Notes on a nanobody against a Bacillota amino acid-binding protein

Target, an amino acid-binding protein from Bacillota (possibly one domain of it): MLKQLSVLIENKKGSLAEVTSMLKDKDINIRAIAAFDTPDYGILRLIVDVPERAKDALEECGYGVVLTDVIAVELEDEKGALNGILTVLEEEDLQIEYIYSFVIRNHASPLMILKVNDLDQAISILGDNKIKVANRNDIHK
Starting nanobody, 114 residues: QVQLVESGGGLVQVGGSLRLSCVVSGSVLFILDEGWYRQAPGKRREMVADIELYGSLKYAGSVKGRFTISRDNAKKTSYLQMNNVKPEDTGVYYCRLVGRKSYWGQGTQVTVSS

Predicted structure:
């Protein structure tokens, strides 16, 4: 189980660079990033090595920050691997709210970040189907 | 300006119930999160219950099954229903709303007596 940062950013020039610069200046390593946009605002979602410290740093600069529990799932390098995971979760009473993926250095397989409505149920379903859930140490090493 | 006002705190006996309310006034265009936090004397403020962006509910393990968060959008009010309270539930309860920045209420004291 991982902590994800969510930050509301205004739709104006430099907003993404401002947030990422603050994290860089605090020596906080960004492992994954996803942006959800509208014409008026964006939601920046981040996986960082020190999520509590990142939250504090951004709040000191005036940002509202949410820490969200998400799971990282290992994605096998086979045709249909992503669809297989999604199908397993859909067959249960589980809502996937959003998904994004990334590759980390020295890891054999891509990772997929999932936000679901019930994390404990999701972990149980994935375990029953022998789908590996990466832990915090797997991602930040 | 955005203001959050908690009410409903007070003295409650162990095993009893209490309902907290948080009324939001002002204009908030973008809400990422809203919820309830508490702080016991000498301890850090901790999350108690949360309504996430897409409506999923999150609870601290110490209150699962006993506390329920809900929202009445028409009244711009969130509620924390506290059932089967324990001495460790004593503290100041704050509502929080996260948008472009974090907004906090002034807090309402809950004291659980034996």
């Amino acid at each position: 189980m991982l902590k994800q940062l969510s930050v509301l950013i205004e739709n104006k020039k430099g907003s993404l660079a401002e947030v990422t610069s603050m994290l860089k200046d605090k020596d906080i390593n960004i492992r994954a990033i996803a942006a959800f946009d509208t014409p008026d605002y964006g939601i920046l979602r981040l996986i960082v090595d020190v999520p509590e410290r990142a939250k504090d740093a951004l709040e000191e600069c005036g940002y509202g920050v949410v820490l969200t529990d998400v799971i990282a799932v290992e994605l096998e390098d086979e045709k249909g691997a992503l669809n297989g995971i999604l199908t397993v979760l859909e067959e249960e009473d589980l809502q996937i709210e959003y998904i994004y993926s990334f590759v980390i250095r020295n890891h054999a397989s891509p990772l997929m970040i999932l936000k679901v409505n019930d994390l404990d149920q999701a972990i149980s379903i994935l375990g029953d189907n022998k789908i590996k859930v990466a832990n915090r140490n797997d991602i930040h090493k | 300006q955005v203001q959050l006002v908690e009410s409903g705190g007070g003295l409650v006996q162990v095993g009893g119930s209490l309902r907290l309310s948080c009324v939001v006034s002002g204009s908030v265009l973008f809400i990422l999160d809203e919820g309830w936090y508490r702080q016991a004397p000498g301890k850090r403020r901790e999350m108690v219950a949360d309504i996430e962006l897409y409506g999923s509910l999150k609870y601290a393990g110490s209150v699962k099954g006993r506390f329920t968060i809900s929202r009445d959008n028409a009244k711009k009010t969130s509620y924390l229903q506290m059932n089967n309270v324990k001495p460790e539930d004593t503290g100041v309860y704050y509502c929080r709303l996260v948008g472009r920045k974090s907004y906090w209420g002034q807090g309402t004291q809950v004291t659980v007596s034996s």

The site on the target combines strand residues (Ser6 to Ile9, Tyr41, Ile43, Arg45, Val65 to Asp69, Glu97, Tyr98, Lys115), loop residues (Glu10, Asp40, Gly62 to Gly64, Asn117) and two helix residues, Lys55 and Glu59. It is a greasy patch, centered on Leu8, Ile43 and Val66, with charged residues around it. The nanobody meets it with all three CDRs. Both chains are numbered sequentially from their first residue. Every structure, contact and outcome here is computed, and no experiment stands behind any of them.

The first variant carries L29S and D33P, both in CDR1. In the starting design, the binder's Leu29 has no steady contact with the target, while Asp33 packs against target Val66. The pair is predicted to be strongly deleterious, so the starting design remains the running best. The model no longer places the binder with confidence, which leaves no new contacts to read. Proline restricts the backbone, and that may disturb the loop, but the two mutations are not separated.

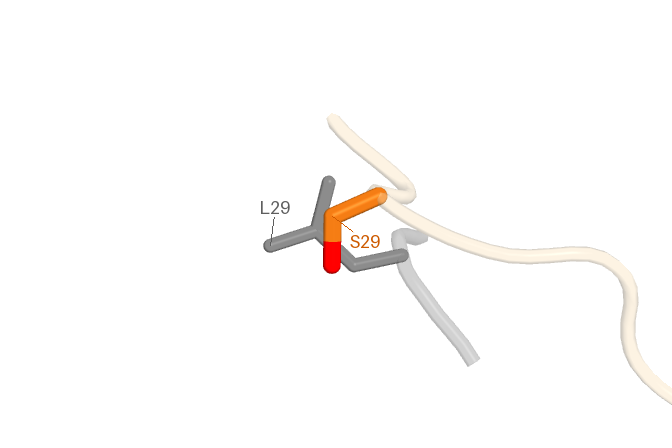
Close-up of L29S, with the old side chain gray and the new one orange; no target residue (blue) is close enough to be drawn. Here and below, any dashes link polar atoms that lie close in one sampled model; some don't hold up in repeat predictions, and the text doesn't count them.

Next comes F30Y, also in CDR1. Phe30 lies against Leu8 and Tyr41 of the target. This mutation is predicted to be harmless, making no real difference, and it is not carried forward. Tyr30 keeps both neighbors and adds contact with Asp40. The likely reason is that tyrosine preserves the aromatic ring and adds only a hydroxyl.

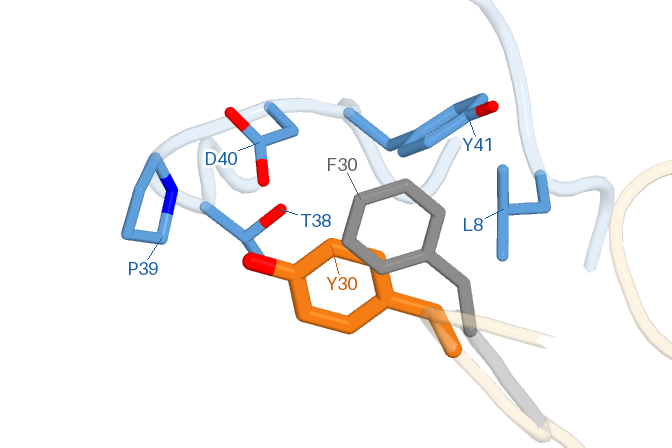
Close-up of F30Y with target residues Leu8, Asp40 and Tyr41, along with Thr38 and Pro39.

The following variant joins E52G in CDR2 to R100G in CDR3. Glu52 forms a salt bridge with target Lys115, though it also sits near the like-charged Glu97. Arg100 packs on Glu10 and pairs with its charge, and its backbone hydrogen-bonds to the backbone of Gly64. By the score the variant is far inferior, and the running best is unchanged. No reliable placement remains. Glycine has no side chain to supply either salt bridge, which probably contributes, though the share of each mutation is unknown.

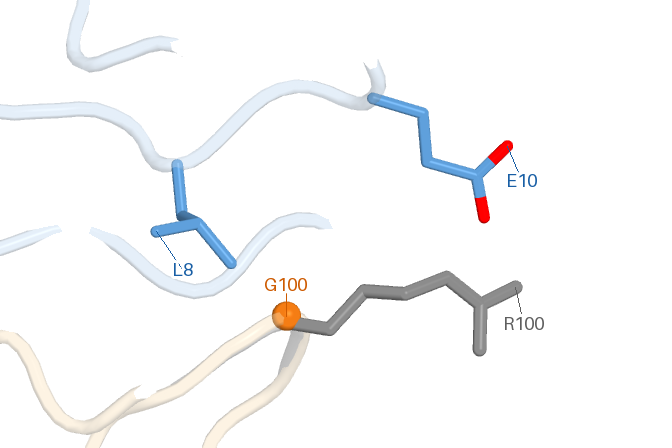
Close-up of R100G with target residues Leu8 and Glu10.

R100F and S102T come together in CDR3. Arg100 is the residue just described, paired with Glu10; Ser102 has only slight contact with Glu59, Gly64 and Val65. Predicted affinity increases, and this variant becomes the running best. Phe100 now packs on Leu8, Ile9, Glu10 and Tyr41 and keeps the backbone hydrogen bond to Gly64. Thr102 still touches its surroundings lightly, now including Tyr63, and the salt bridge between the binder's Arg96 and target Glu59 is lost. The gain probably reflects a large aromatic ring covering greasy surface, although S102T cannot be ruled out as a contributor.

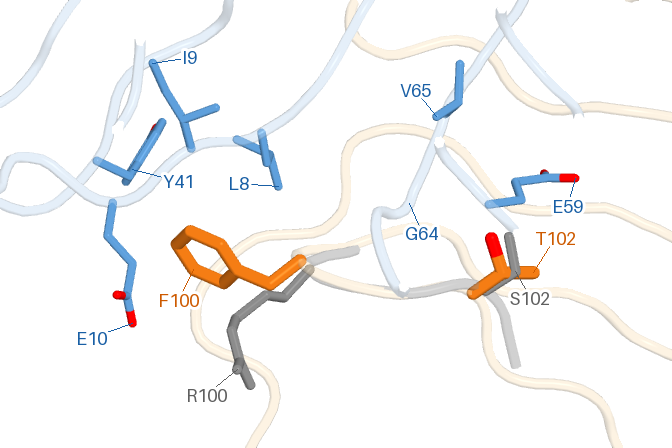
Close-up of R100F and S102T with target residues Leu8, Ile9, Glu10, Tyr41, Glu59, Gly64 and Val65.

Y54N in CDR2 is now paired with R96S in CDR3. Tyr54 packs on target Glu97 and Tyr98; Arg96 has no salt bridge left and sits near Lys55, a like charge. The pair is predicted to be harmful, and the running best stands. Asn54 hydrogen-bonds to Glu97 but no longer packs on Tyr98, and Ser96 finds no steady partner. Phe30 also shifts, losing Leu8 and Ile43 and gaining Asp40. Loss of the aromatic ring at 54 is a plausible cause, but the mutations are not tested apart.

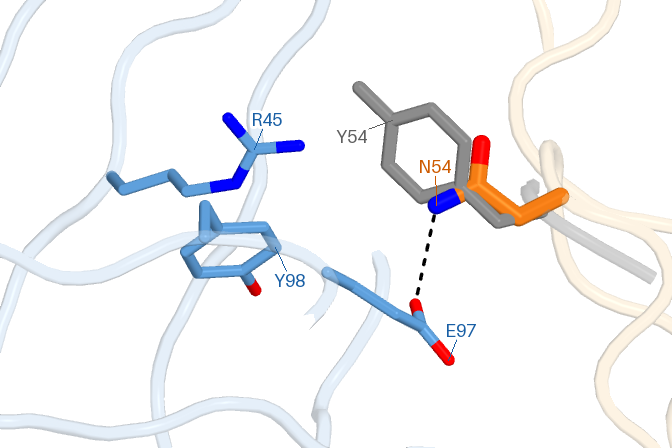
Close-up of Y54N with target residues Arg45, Glu97 and Tyr98.

F30W returns to CDR1 as a single mutation. In the running best, Phe30 packs on Leu8, Tyr41 and Ile43. The change is predicted to be neutral, so Phe30 stays. Trp30 rests on Asp40 and Tyr41 instead. As with tyrosine, an aromatic ring is retained, which may be why the swap is tolerated.

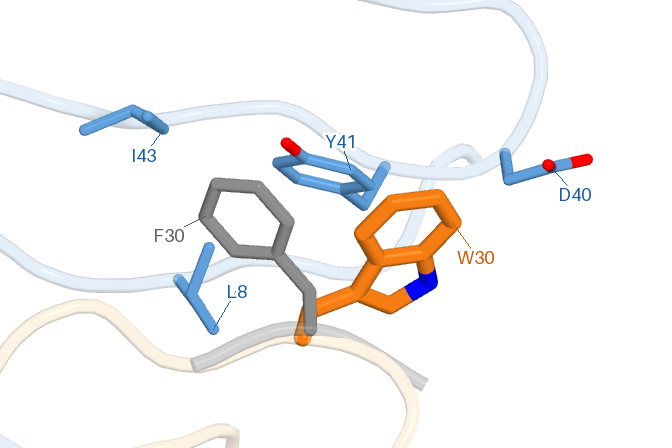
Close-up of F30W with target residues Leu8, Asp40, Tyr41 and Ile43.

L32F in CDR1 arrives with K101N in CDR3. Leu32 is buried among target Ser6, Leu8, Ile43 and Val66, whereas Lys101 has only light contact with Gly62, Tyr63 and Gly64. Predicted affinity decreases sharply, and the variant is dropped. The model gives no dependable pose. Phenylalanine is bulkier than leucine and may not fit this spot, but K101N could also play a part.

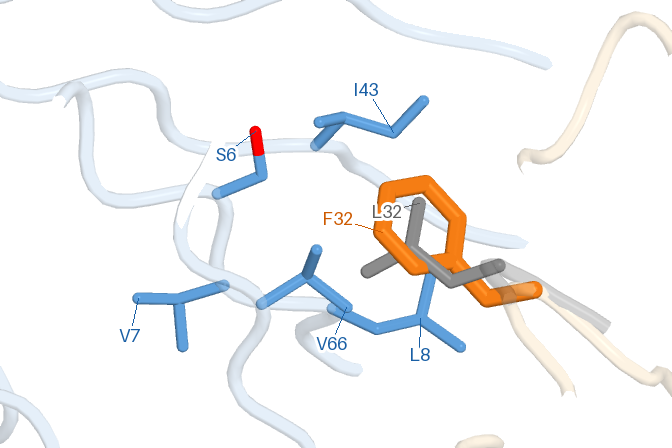
Close-up of L32F with target residues Ser6, Val7, Leu8, Ile43 and Val66.

L32F appears again, this time with S56R in CDR2. Leu32 has the same greasy surroundings as before, and Ser56 hydrogen-bonds to target Glu97. This combination too is far inferior by the score, and the running best is kept. Once more the placement is not trustworthy. Two different partners for L32F give the same large loss, which points toward position 32 without proving it.

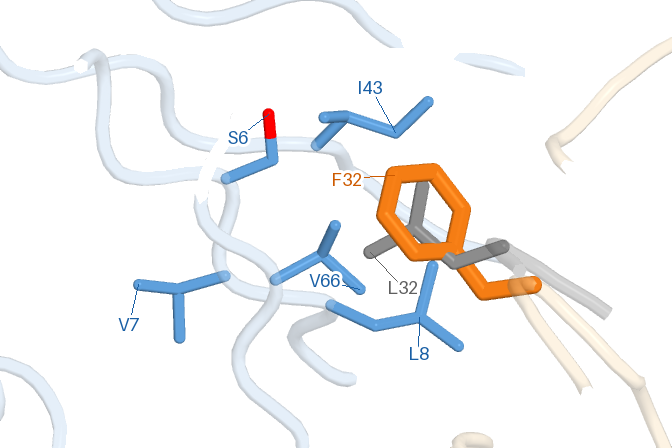
Close-up of L32F, from the variant that also carries S56R, with target residues Ser6, Val7, Leu8, Ile43 and Val66.

The next variant changes two CDR1 residues, F30M and L32W. Phe30 covers Leu8, Tyr41 and Ile43, and Leu32 fills its place beside Ser6, Leu8, Ile43 and Val66. The result is predicted to be severely harmful, and nothing is carried forward. Again no confident pose emerges. Tryptophan is much larger than leucine, so crowding at 32 is a reasonable suspicion, but losing the ring at 30 could matter as well.

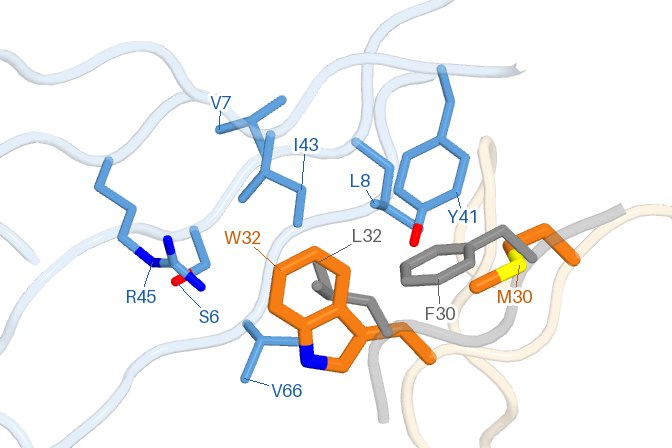
Close-up of F30M and L32W with target residues Ser6, Val7, Leu8, Tyr41, Ile43, Arg45 and Val66.

L53E is a single mutation in CDR2. Leu53 makes only slight contact with target Ile43 and Arg45. The mutation is predicted to be beneficial, and the variant takes over as the running best. Glu53 forms a salt bridge with Arg45, and Leu29 now packs on Asp40. Opposite charges meeting where leucine had little to hold is the likely explanation.

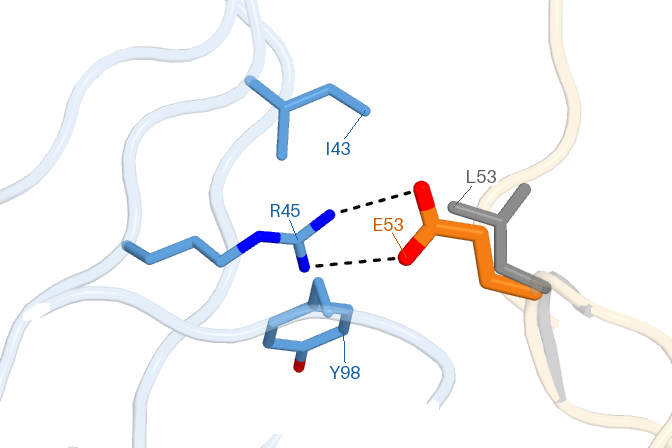
Close-up of L53E with target residues Ile43, Arg45 and Tyr98.

D33R in CDR1 is combined with G99A in CDR3. Asp33 packs on target Val66, and Gly99 lies in light contact with Leu8 and Gly64. By the score this variant is superior, and it becomes the running best. Arg33 keeps Val66 and adds hydrogen bonds to Thr68 and to the backbone of Leu67. Ala99 touches the same residues as glycine did, while Leu32 loses Ile43. The longer, polar arginine probably accounts for much of the gain, though G99A is not isolated.

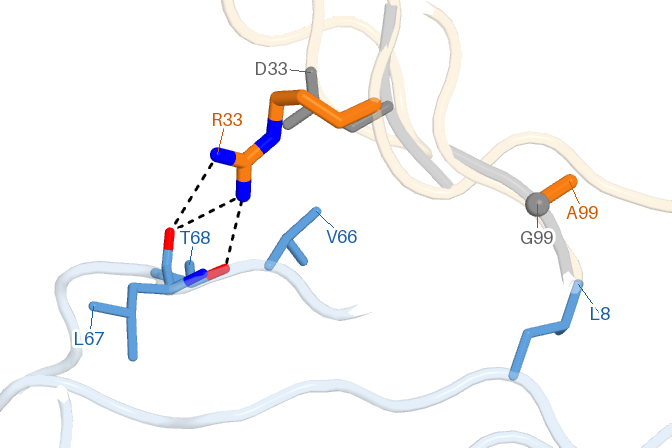
Close-up of D33R and G99A with target residues Leu8, Val66, Leu67 and Thr68.

K58Y, in CDR2, is tried alone. Lys58 forms a salt bridge with target Asp69. The swap is predicted to make no appreciable difference, and Lys58 is retained. Tyr58 gives up the salt bridge and only grazes Lys115. That ion pair therefore seems to add little; the contacts do not show what offsets its loss.

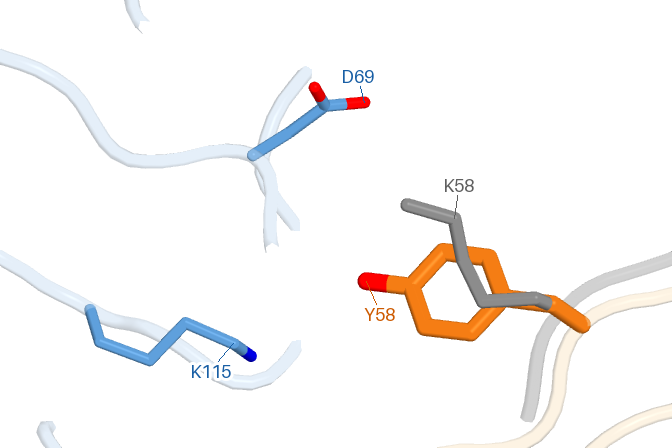
Close-up of K58Y with target residues Asp69 and Lys115.

Y54R in CDR2 joins F100K in CDR3. Tyr54 packs on Glu97 and Tyr98; Phe100 covers Leu8, Ile9, Glu10 and Tyr41. Predicted affinity decreases, leaving the running best in place. Arg54 stays on Glu97 and hydrogen-bonds to its backbone, but loses Tyr98. Lys100 gains a salt bridge with Glu10 and keeps the backbone bond to Gly64, yet gives up Leu8, Ile9 and Tyr41. Leu32 regains Ile43. The new polar contacts apparently do not repay the lost aromatic packing, at one position or both.

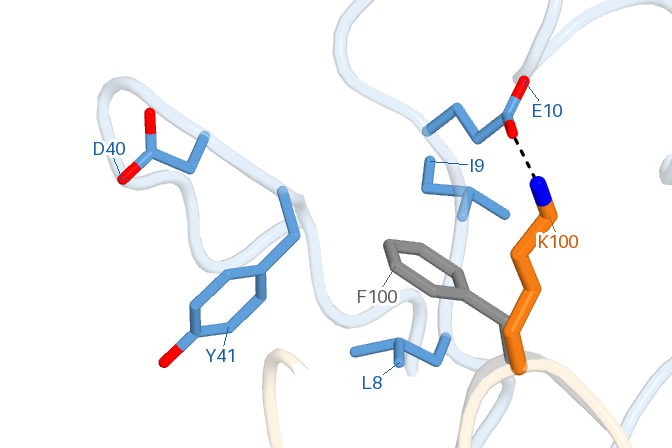
Close-up of F100K with target residues Leu8, Ile9, Glu10, Asp40 and Tyr41.

Y54I and S56T are both in CDR2. Tyr54 has the same two neighbors, Glu97 and Tyr98, and Ser56 hydrogen-bonds to Glu97. The pair is predicted to be deleterious and is not kept. Ile54 still packs on Glu97 but not on Tyr98, while Thr56 preserves the hydrogen bond. The smaller, non-aromatic side chain at 54 is the likelier culprit.

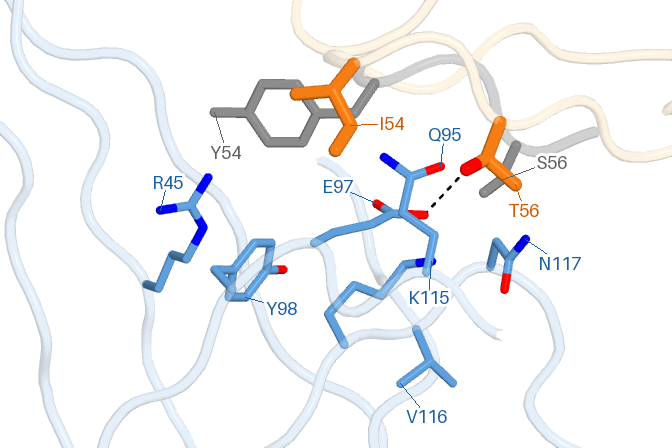
Close-up of Y54I and S56T with target residues Glu97, Tyr98, Lys115 and Asn117, along with Arg45, Gln95 and Val116.

S56F in CDR2 is paired with T102H in CDR3. Ser56 holds its hydrogen bond to Glu97, and Thr102 lightly touches Glu59, Tyr63, Gly64 and Val65. The variant is inferior by the score, so the running best survives. Phe56 loses the hydrogen bond and merely brushes Asn117. His102 packs on Glu59 and hydrogen-bonds to the backbone of Val65, so contacts are gained there even as the prediction worsens. Phenylalanine cannot replace serine's side-chain hydrogen bond, which may explain the loss.

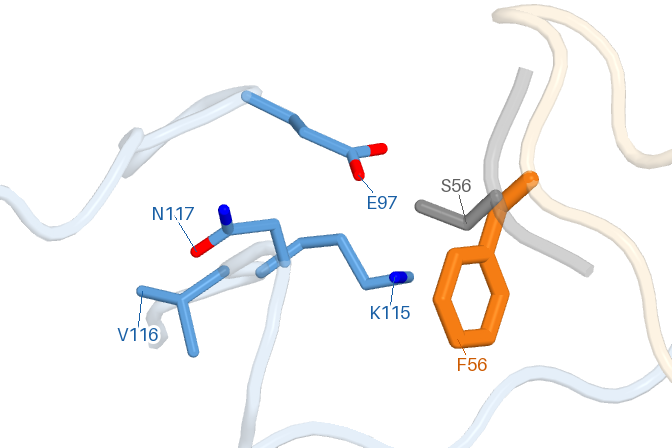
Close-up of S56F with target residues Glu97, Lys115, Val116 and Asn117.

The overall best is the variant that brought in D33R and G99A, which also carries L53E, R100F and S102T. It is predicted to be far superior to the starting design.

Final design: QVQLVESGGGLVQVGGSLRLSCVVSGSVLFILREGWYRQAPGKRREMVADIEEYGSLKYAGSVKGRFTISRDNAKKTSYLQMNNVKPEDTGVYYCRLVAFKTYWGQGTQVTVSS

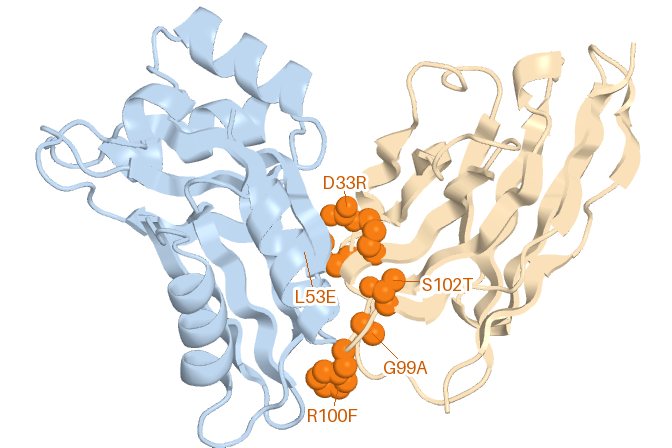
The whole final complex, with the target pale blue, the binder pale orange, and the side chains that differ from the start shown as orange spheres.

For this target, the predictions favor a greasy core ringed by matched polar contacts. Position 32 appears to want leucine against Leu8 and Val66; larger aromatics there always came with large losses, though never alone. Position 30 accepts Phe, Tyr or Trp. Position 100 favors Phe over Arg or Lys, with the caveat that other mutations came along each time. Tyrosine suits position 54, beside Glu97 and Tyr98; Asn, Arg and Ile all appeared in weaker variants, each with a partner. Glutamate at 53, tested alone, is favored opposite Arg45. Arginine at 33 looks useful near Val66, Leu67 and Thr68, and a small hydroxyl residue at 56 suits Glu97. Position 58 is tolerant. The things to avoid are bulk at 32, trading the ring at 100 for charge, and counting on a new hydrogen bond or salt bridge to make up for lost packing.